Student: The target is the ER-bound oxygenase mpaB/mpaB'/Rubber oxygenase catalytic domain-containing protein, from bacteria.

Target sequence: MYDKPFTKQIEDLDPKEDFEKICFLLTYHCFPWDMEKALEFALFRTFAVPSVSRLLVATGEFIKHTRKRYDDTELLLYEILENGIDSERGSAAIDRINNMHGRYKIPNRDYLYVLSTFVFEPIRWMDQWGWRPFTTGEKEAILNNYLKLGGRMHITDIPQTLADFEAFNLAYEREHFEFHASNAAVGNKTLDLLLGFYMPKWLFPVGKPVALCLMDAPLRKAMGYQKPPNWLIKTIKQSMILRGRLLRWLPERKKAMLGTLRKRKTYPQGYKVEELGTFR

Starting minibinder: SPEEELDKLLDEYEEEGDDFDPQKIFDFLFKYGGKNSLFLYIFFFLFKVIILELFKIIFKFLFKIFKKK

Predicted starting complex, target first:
């Protein structure tokens, strides 16, 4: 089965005007699992930066309430992606982000780096393991979406082209990826949480090497992780590539499964956007 | 029957989302999957939620073919 109706729908949209719609179609129809994992890995990658991880440890909330902190981050992003930046719920989610960030003196370059991971980690993921790479128009839409979001988050000096923003992303990592105990503390908690979606705790010693195979060497080094055996890295990467090839023959997801509507034990009765990121 | 247990498990999986206990899938597949338990387990999680309702149809078909005889 070769029918890809949502990919065809995107071909008729304008990356400059319809970028929020394009990002929605990519996230909820074309690549629902891959986009979710790429964004999770994007967030995880930021823990390789000691200034980011030290802050998360110092506040205490991430270590004590890892699932809630993780869920709140996801829900804020999903509110924006699903409803749009200018919507009542999307703007409330951005206000929550800005209120949370305003409590700390965080340099602009760290915000800019985090923003860049949400642009480039999905692009790199689809190039490696997606059933197809993003088109030029889709990449531009992703850029435009995060340029608009970054502006609303008061992030300054955002590179206006993919080429310039990628140069920033790579240069920042070369300068700031460095092992620190805080990186490991935050990363280990997050890795345990993510593995828990796939396997029981007693299997984590097997699952962790598998997850490490999907990380590059700078990330593993900054987190203090051992490199898995080359045969395992090759096996896992080839399995992901094979999965992508098989998905080419399968339909896109017809019914969007909205992340804001997902059942979560953090919020068994639902949530209000103003609750997100609070720990009192 | 194993197929009825699988139907209930898939319904529970869909309903619970990220809170679904993966031990339940492990226990089911290693009870009924025989030598193919690992293949079925890996397929379930590499293709879960990423393929519309078709995933459930395909997975049930693979389980029927590869389950312990």

Tutor: All structures and binding outcomes here are computed predictions, not laboratory measurements.

Student: What does F45->W do in the binder's third helix?

Tutor: Predicted binding is essentially unchanged. The starting design has no reliable placement on the target. W45 lies against target Y198 and hydrogen-bonds to its backbone, but this brings no clear gain, so the start remains the baseline.

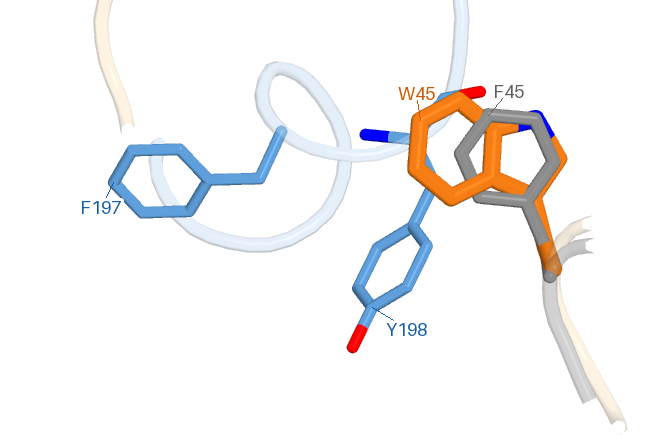
F45->W beside target F197 and Y198, with the old side chain gray, the new one orange and target residues blue. Throughout, dashed lines are the polar contacts of just the one model drawn; the discussion ignores those that don't recur across predictions.

Student: And Q23->E, in the second helix?

Tutor: It reduces predicted binding and is dropped. The mutation turns a neutral amide into an acid, but neither version docks convincingly, so contacts cannot explain the loss.

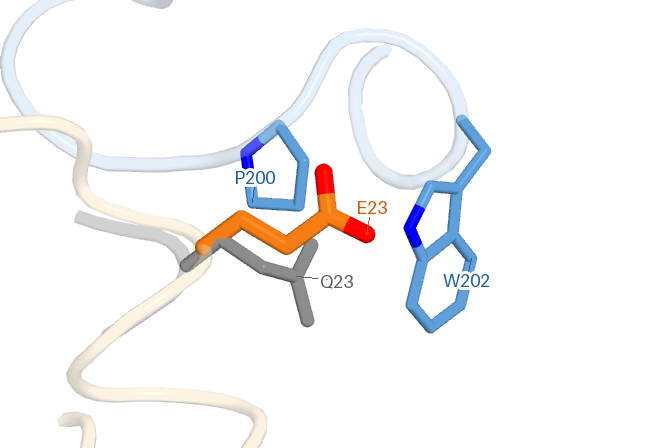
Q23->E with target P200 and W202.

Student: What about Q23->R with K67->F, near the binder's end?

Tutor: Predicted binding is reduced, and the baseline stays. The placement is still uncertain, and the two mutations cannot be judged separately.

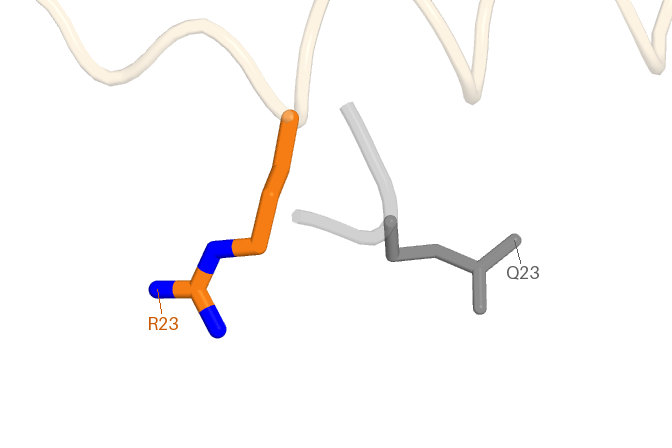
Q23->R, with the old binder overlaid on the new pose and no target residue near enough to draw.

Student: How does a candidate with the loop mutations D18->N, I51->P and L52->Q fare?

Tutor: Predicted binding is greatly improved, and this becomes the baseline. The binder now has a defined placement, with N18 against target F197 and P51 against target P251, while Q52 makes no lasting contact. Removing a charge beside an aromatic ring may help, as may stiffening a loop with proline, but no mutation can be credited alone.

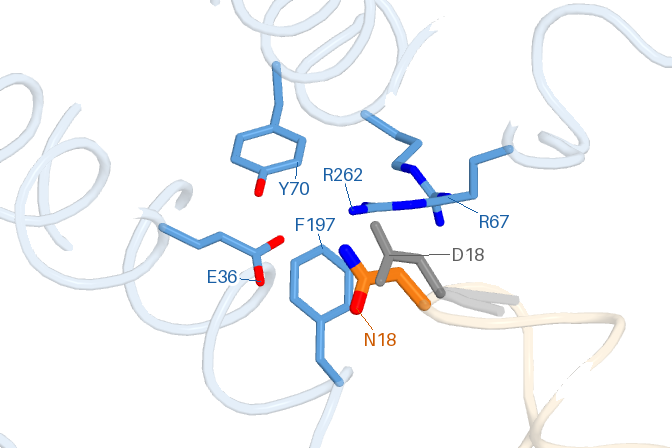
D18->N among target E36, R67, Y70, F197 and R262.

Student: From there, what does Q23->Y do?

Tutor: It sharply reduces predicted binding, so Q23 stays. The glutamine rests on target P200 and hydrogen-bonds to W202, whereas with tyrosine the binder no longer docks reliably. The bulky ring probably cannot reproduce that fit.

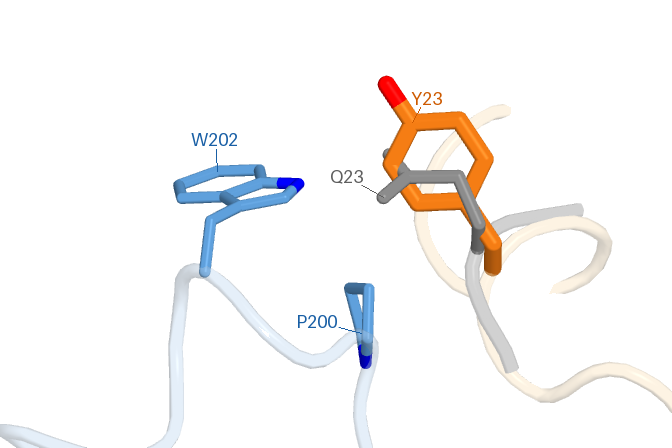
Q23->Y beside target P200 and W202.

Student: What about N18->F, D19->E and L46->D together?

Tutor: Predicted binding is much reduced, and none is kept. In the baseline, N18 touches target F197, D19 forms a salt bridge with target R67 and hydrogen-bonds to the K265 backbone, and L46 sits against target W33 and R243. The candidate has no dependable placement. Putting a charge where leucine meets tryptophan could be costly, though any of the three may be responsible.

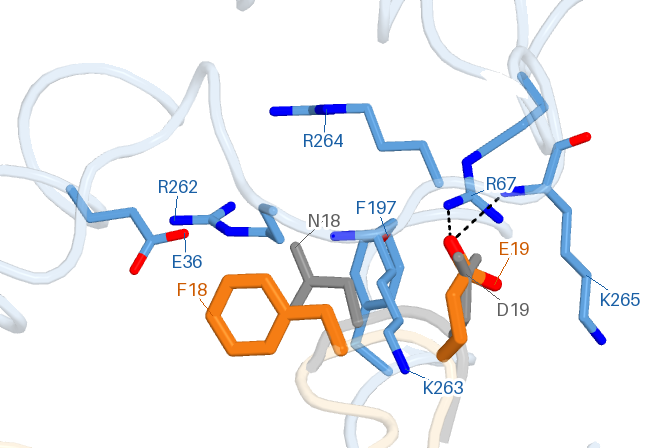
D19->E and N18->F with target E36, R67, F197 and R262 through K265.

Student: And Q23->L, K48->E and L54->F?

Tutor: This candidate also has far lower predicted binding and is set aside. The convincing placement disappears, and with it Q23's hydrogen bond to target W202, K48's backbone bond to target R253 and L54's contact with target P251. Leucine's side chain cannot hydrogen-bond, but the charge reversal and the larger ring are also suspects.

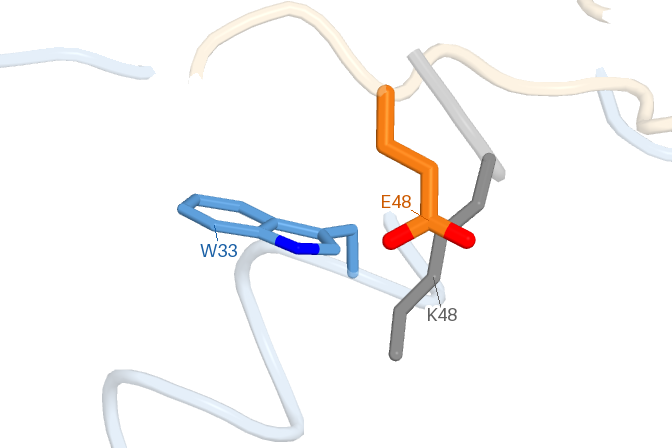
K48->E near target W33.

Student: What happens with Q23->I alone?

Tutor: Predicted binding is strongly reduced, so the baseline holds. Isoleucine is branched and nonpolar, and the binder again fails to settle. Together with the tyrosine result, this suggests that target P200 and W202 suit a slender, neutral side chain with a polar tip.

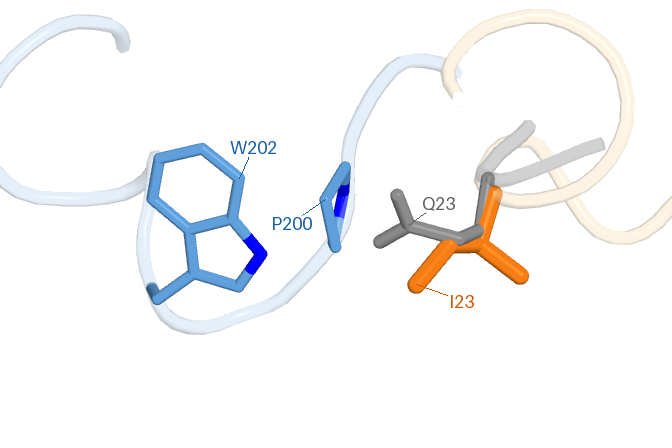
Q23->I beside target P200 and W202.

Student: What about E16->Y, in the first helix?

Tutor: It improves predicted binding and joins the baseline. The glutamate only grazes target K263, while tyrosine lies against it, plausibly because a flat ring suits lysine's long hydrocarbon stem. Binder N18 also gains a hydrogen bond to target E36.

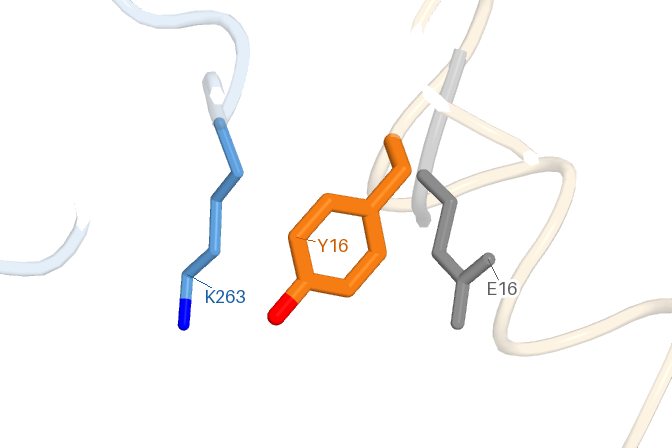
E16->Y beside target K263.

Student: How does K48->Q do, in the third helix?

Tutor: Predicted binding is reduced, and K48 stays. In this baseline the lysine lies against target Y198. Glutamine gives up that contact and instead bonds through its backbone to target R253. Lysine's length and positive charge may suit the aromatic ring better.

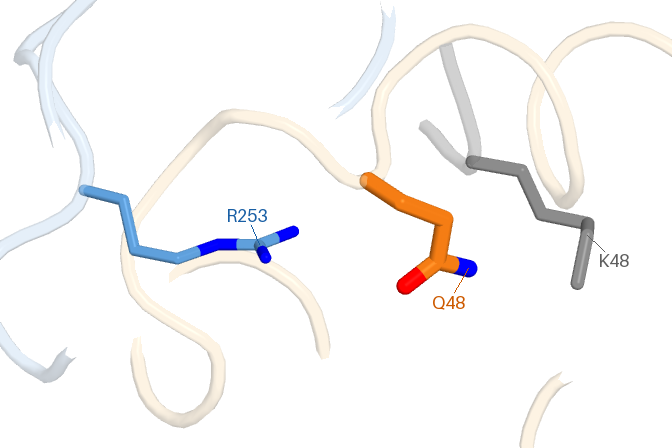
K48->Q near target R253, with the old binder overlaid on the new pose.

Student: And K48->E combined with I50->K, in the following loop?

Tutor: The pair reduces predicted binding and is not carried forward. E48 loses target Y198 and finds no steady partner. Position 50 trades its contact with target R243 for a salt bridge to E36 and a backbone bond to R253, but its positive charge sits near target R262.

The binder also shifts. Its F47 and L54 reach target R243 and L250 respectively, while N18 loses target E36 and V49 loses target W33. A new salt bridge does not guarantee a net gain.

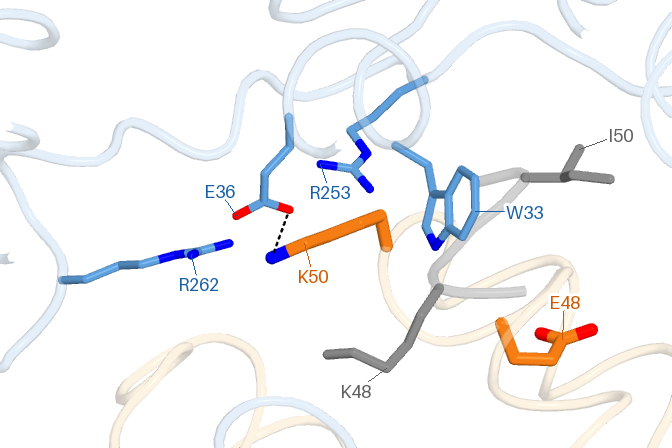
I50->K and K48->E with target W33, E36, R253 and R262, the old binder overlaid on the new pose.

Student: What do E15->L and F26->L do, in the first and second helices?

Tutor: They leave predicted binding about unchanged, so the baseline stays. L15 gives up the glutamate's salt bridge with target K263, but still touches that residue and forms a backbone-to-backbone hydrogen bond with it. Position 26 moves from target W202 to P200. Both positions may be tolerant, or their effects may cancel.

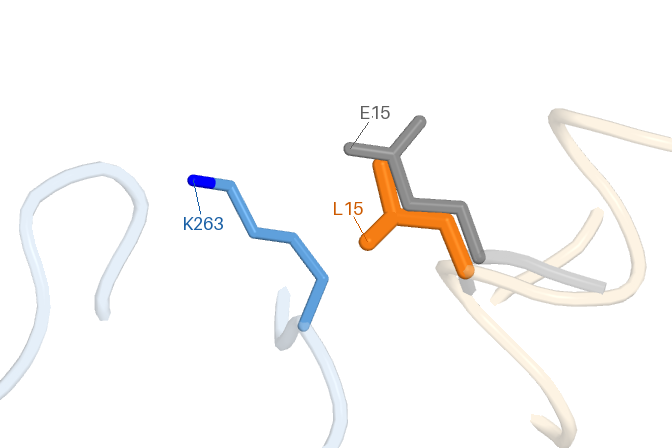
E15->L beside target K263.

Student: What about D19->E by itself?

Tutor: Predicted binding is reduced, so D19 is retained. Either acid forms a salt bridge with target R67, touches R264 and K265, and sits near the like charge of D71. Glutamate, however, loses the hydrogen bonds to K265. Its extra carbon probably spoils the close fit to that target loop.

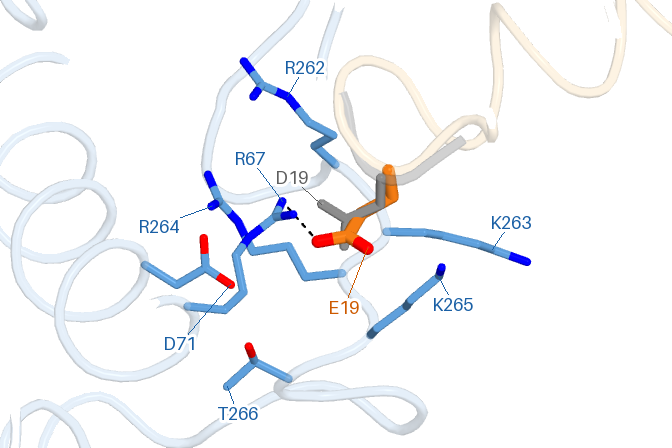
D19->E with target R67, D71 and R262 through T266.

Student: And E14->K in the first helix with I25->M in the second?

Tutor: Predicted binding is improved, and both enter the baseline. Neither old residue has a steady target contact, and afterward K14 only brushes target M257 while M25 still has none. Elsewhere, binder Q52 gains a hydrogen bond to the backbone of target P251, and binder P22 loses contact with target P200. The mutated residues' own contacts do not explain the gain, which may be indirect.

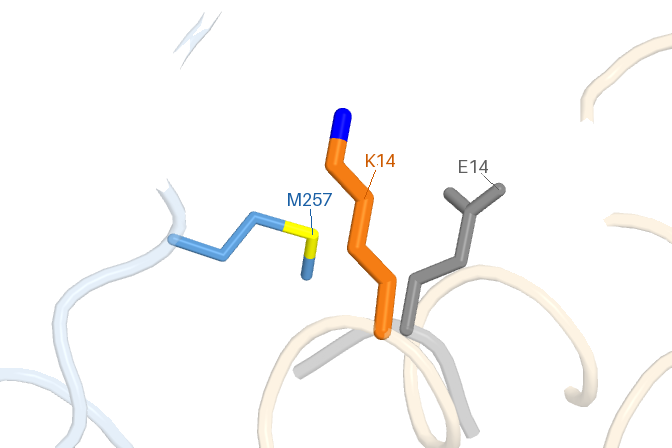
E14->K near target M257.

Student: What about I42->A with K48->Q, both in the third helix?

Tutor: That greatly reduces predicted binding, and neither is kept. K48 now touches target Y198, hydrogen-bonds to the F197 backbone and bonds through its own backbone to W33. Q48 replaces these with a backbone bond to target R253. The binder shifts, making new contacts with target L203 and R243 but losing the E15 backbone bond to target K263 and the N18 bond to target E36.

Position 42 has no steady target contact in either form, though alanine might weaken the binder's own core. K48->Q is unfavorable alone on an earlier baseline, so it probably contributes.

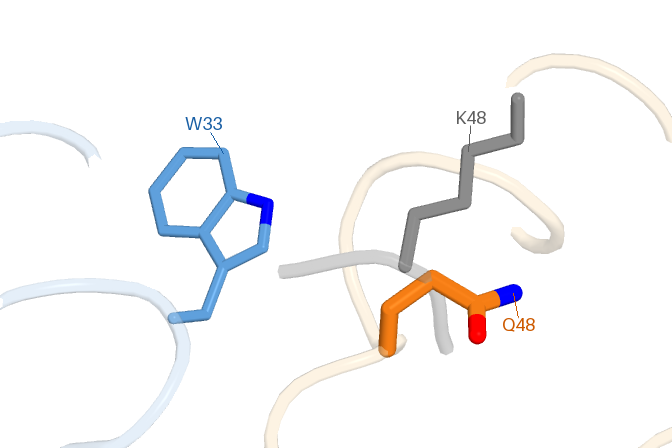
K48->Q near target W33, with the old binder overlaid on the new pose.

Student: Which design is best overall?

Tutor: The one carrying E14->K, E16->Y, D18->N, I25->M, I51->P and L52->Q. Its predicted binding is greatly improved over the start, and its interface is modelled with confidence.

Final sequence: SPEEELDKLLDEYKEYGNDFDPQKMFDFLFKYGGKNSLFLYIFFFLFKVIPQELFKIIFKFLFKIFKKK

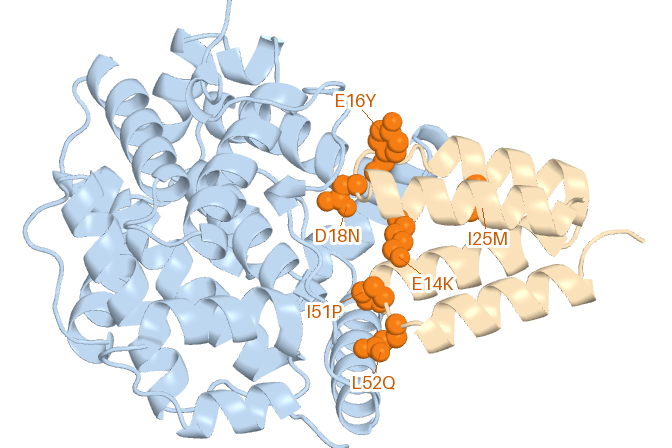
The final complex, with the target pale blue, the binder pale orange and side chains that differ from the start as orange spheres.

Student: So what does this target want from a binder?

Tutor: Around target R67 and the R262 to K265 loop, the predictions favor a short acid at binder position 19 and tyrosine at 16, against K263. The best design also has a neutral amide at 18, reaching target E36 and F197.

Along target F197 to W202, they favor glutamine at binder position 23 and lysine at 48, with P22, F26, Y41 and F45 adding contacts. Binder V49, I50 and P51 supply nonpolar surface against target W33 and R243, and Q52 reaches L250 and P251, though none of these four is tested alone. Positions 15, 26 and 45 appear more forgiving.

The predictions argue against lengthening the acid at 19, replacing the lysine at 48 with glutamine or glutamate, and putting charged, aromatic or purely nonpolar side chains at 23.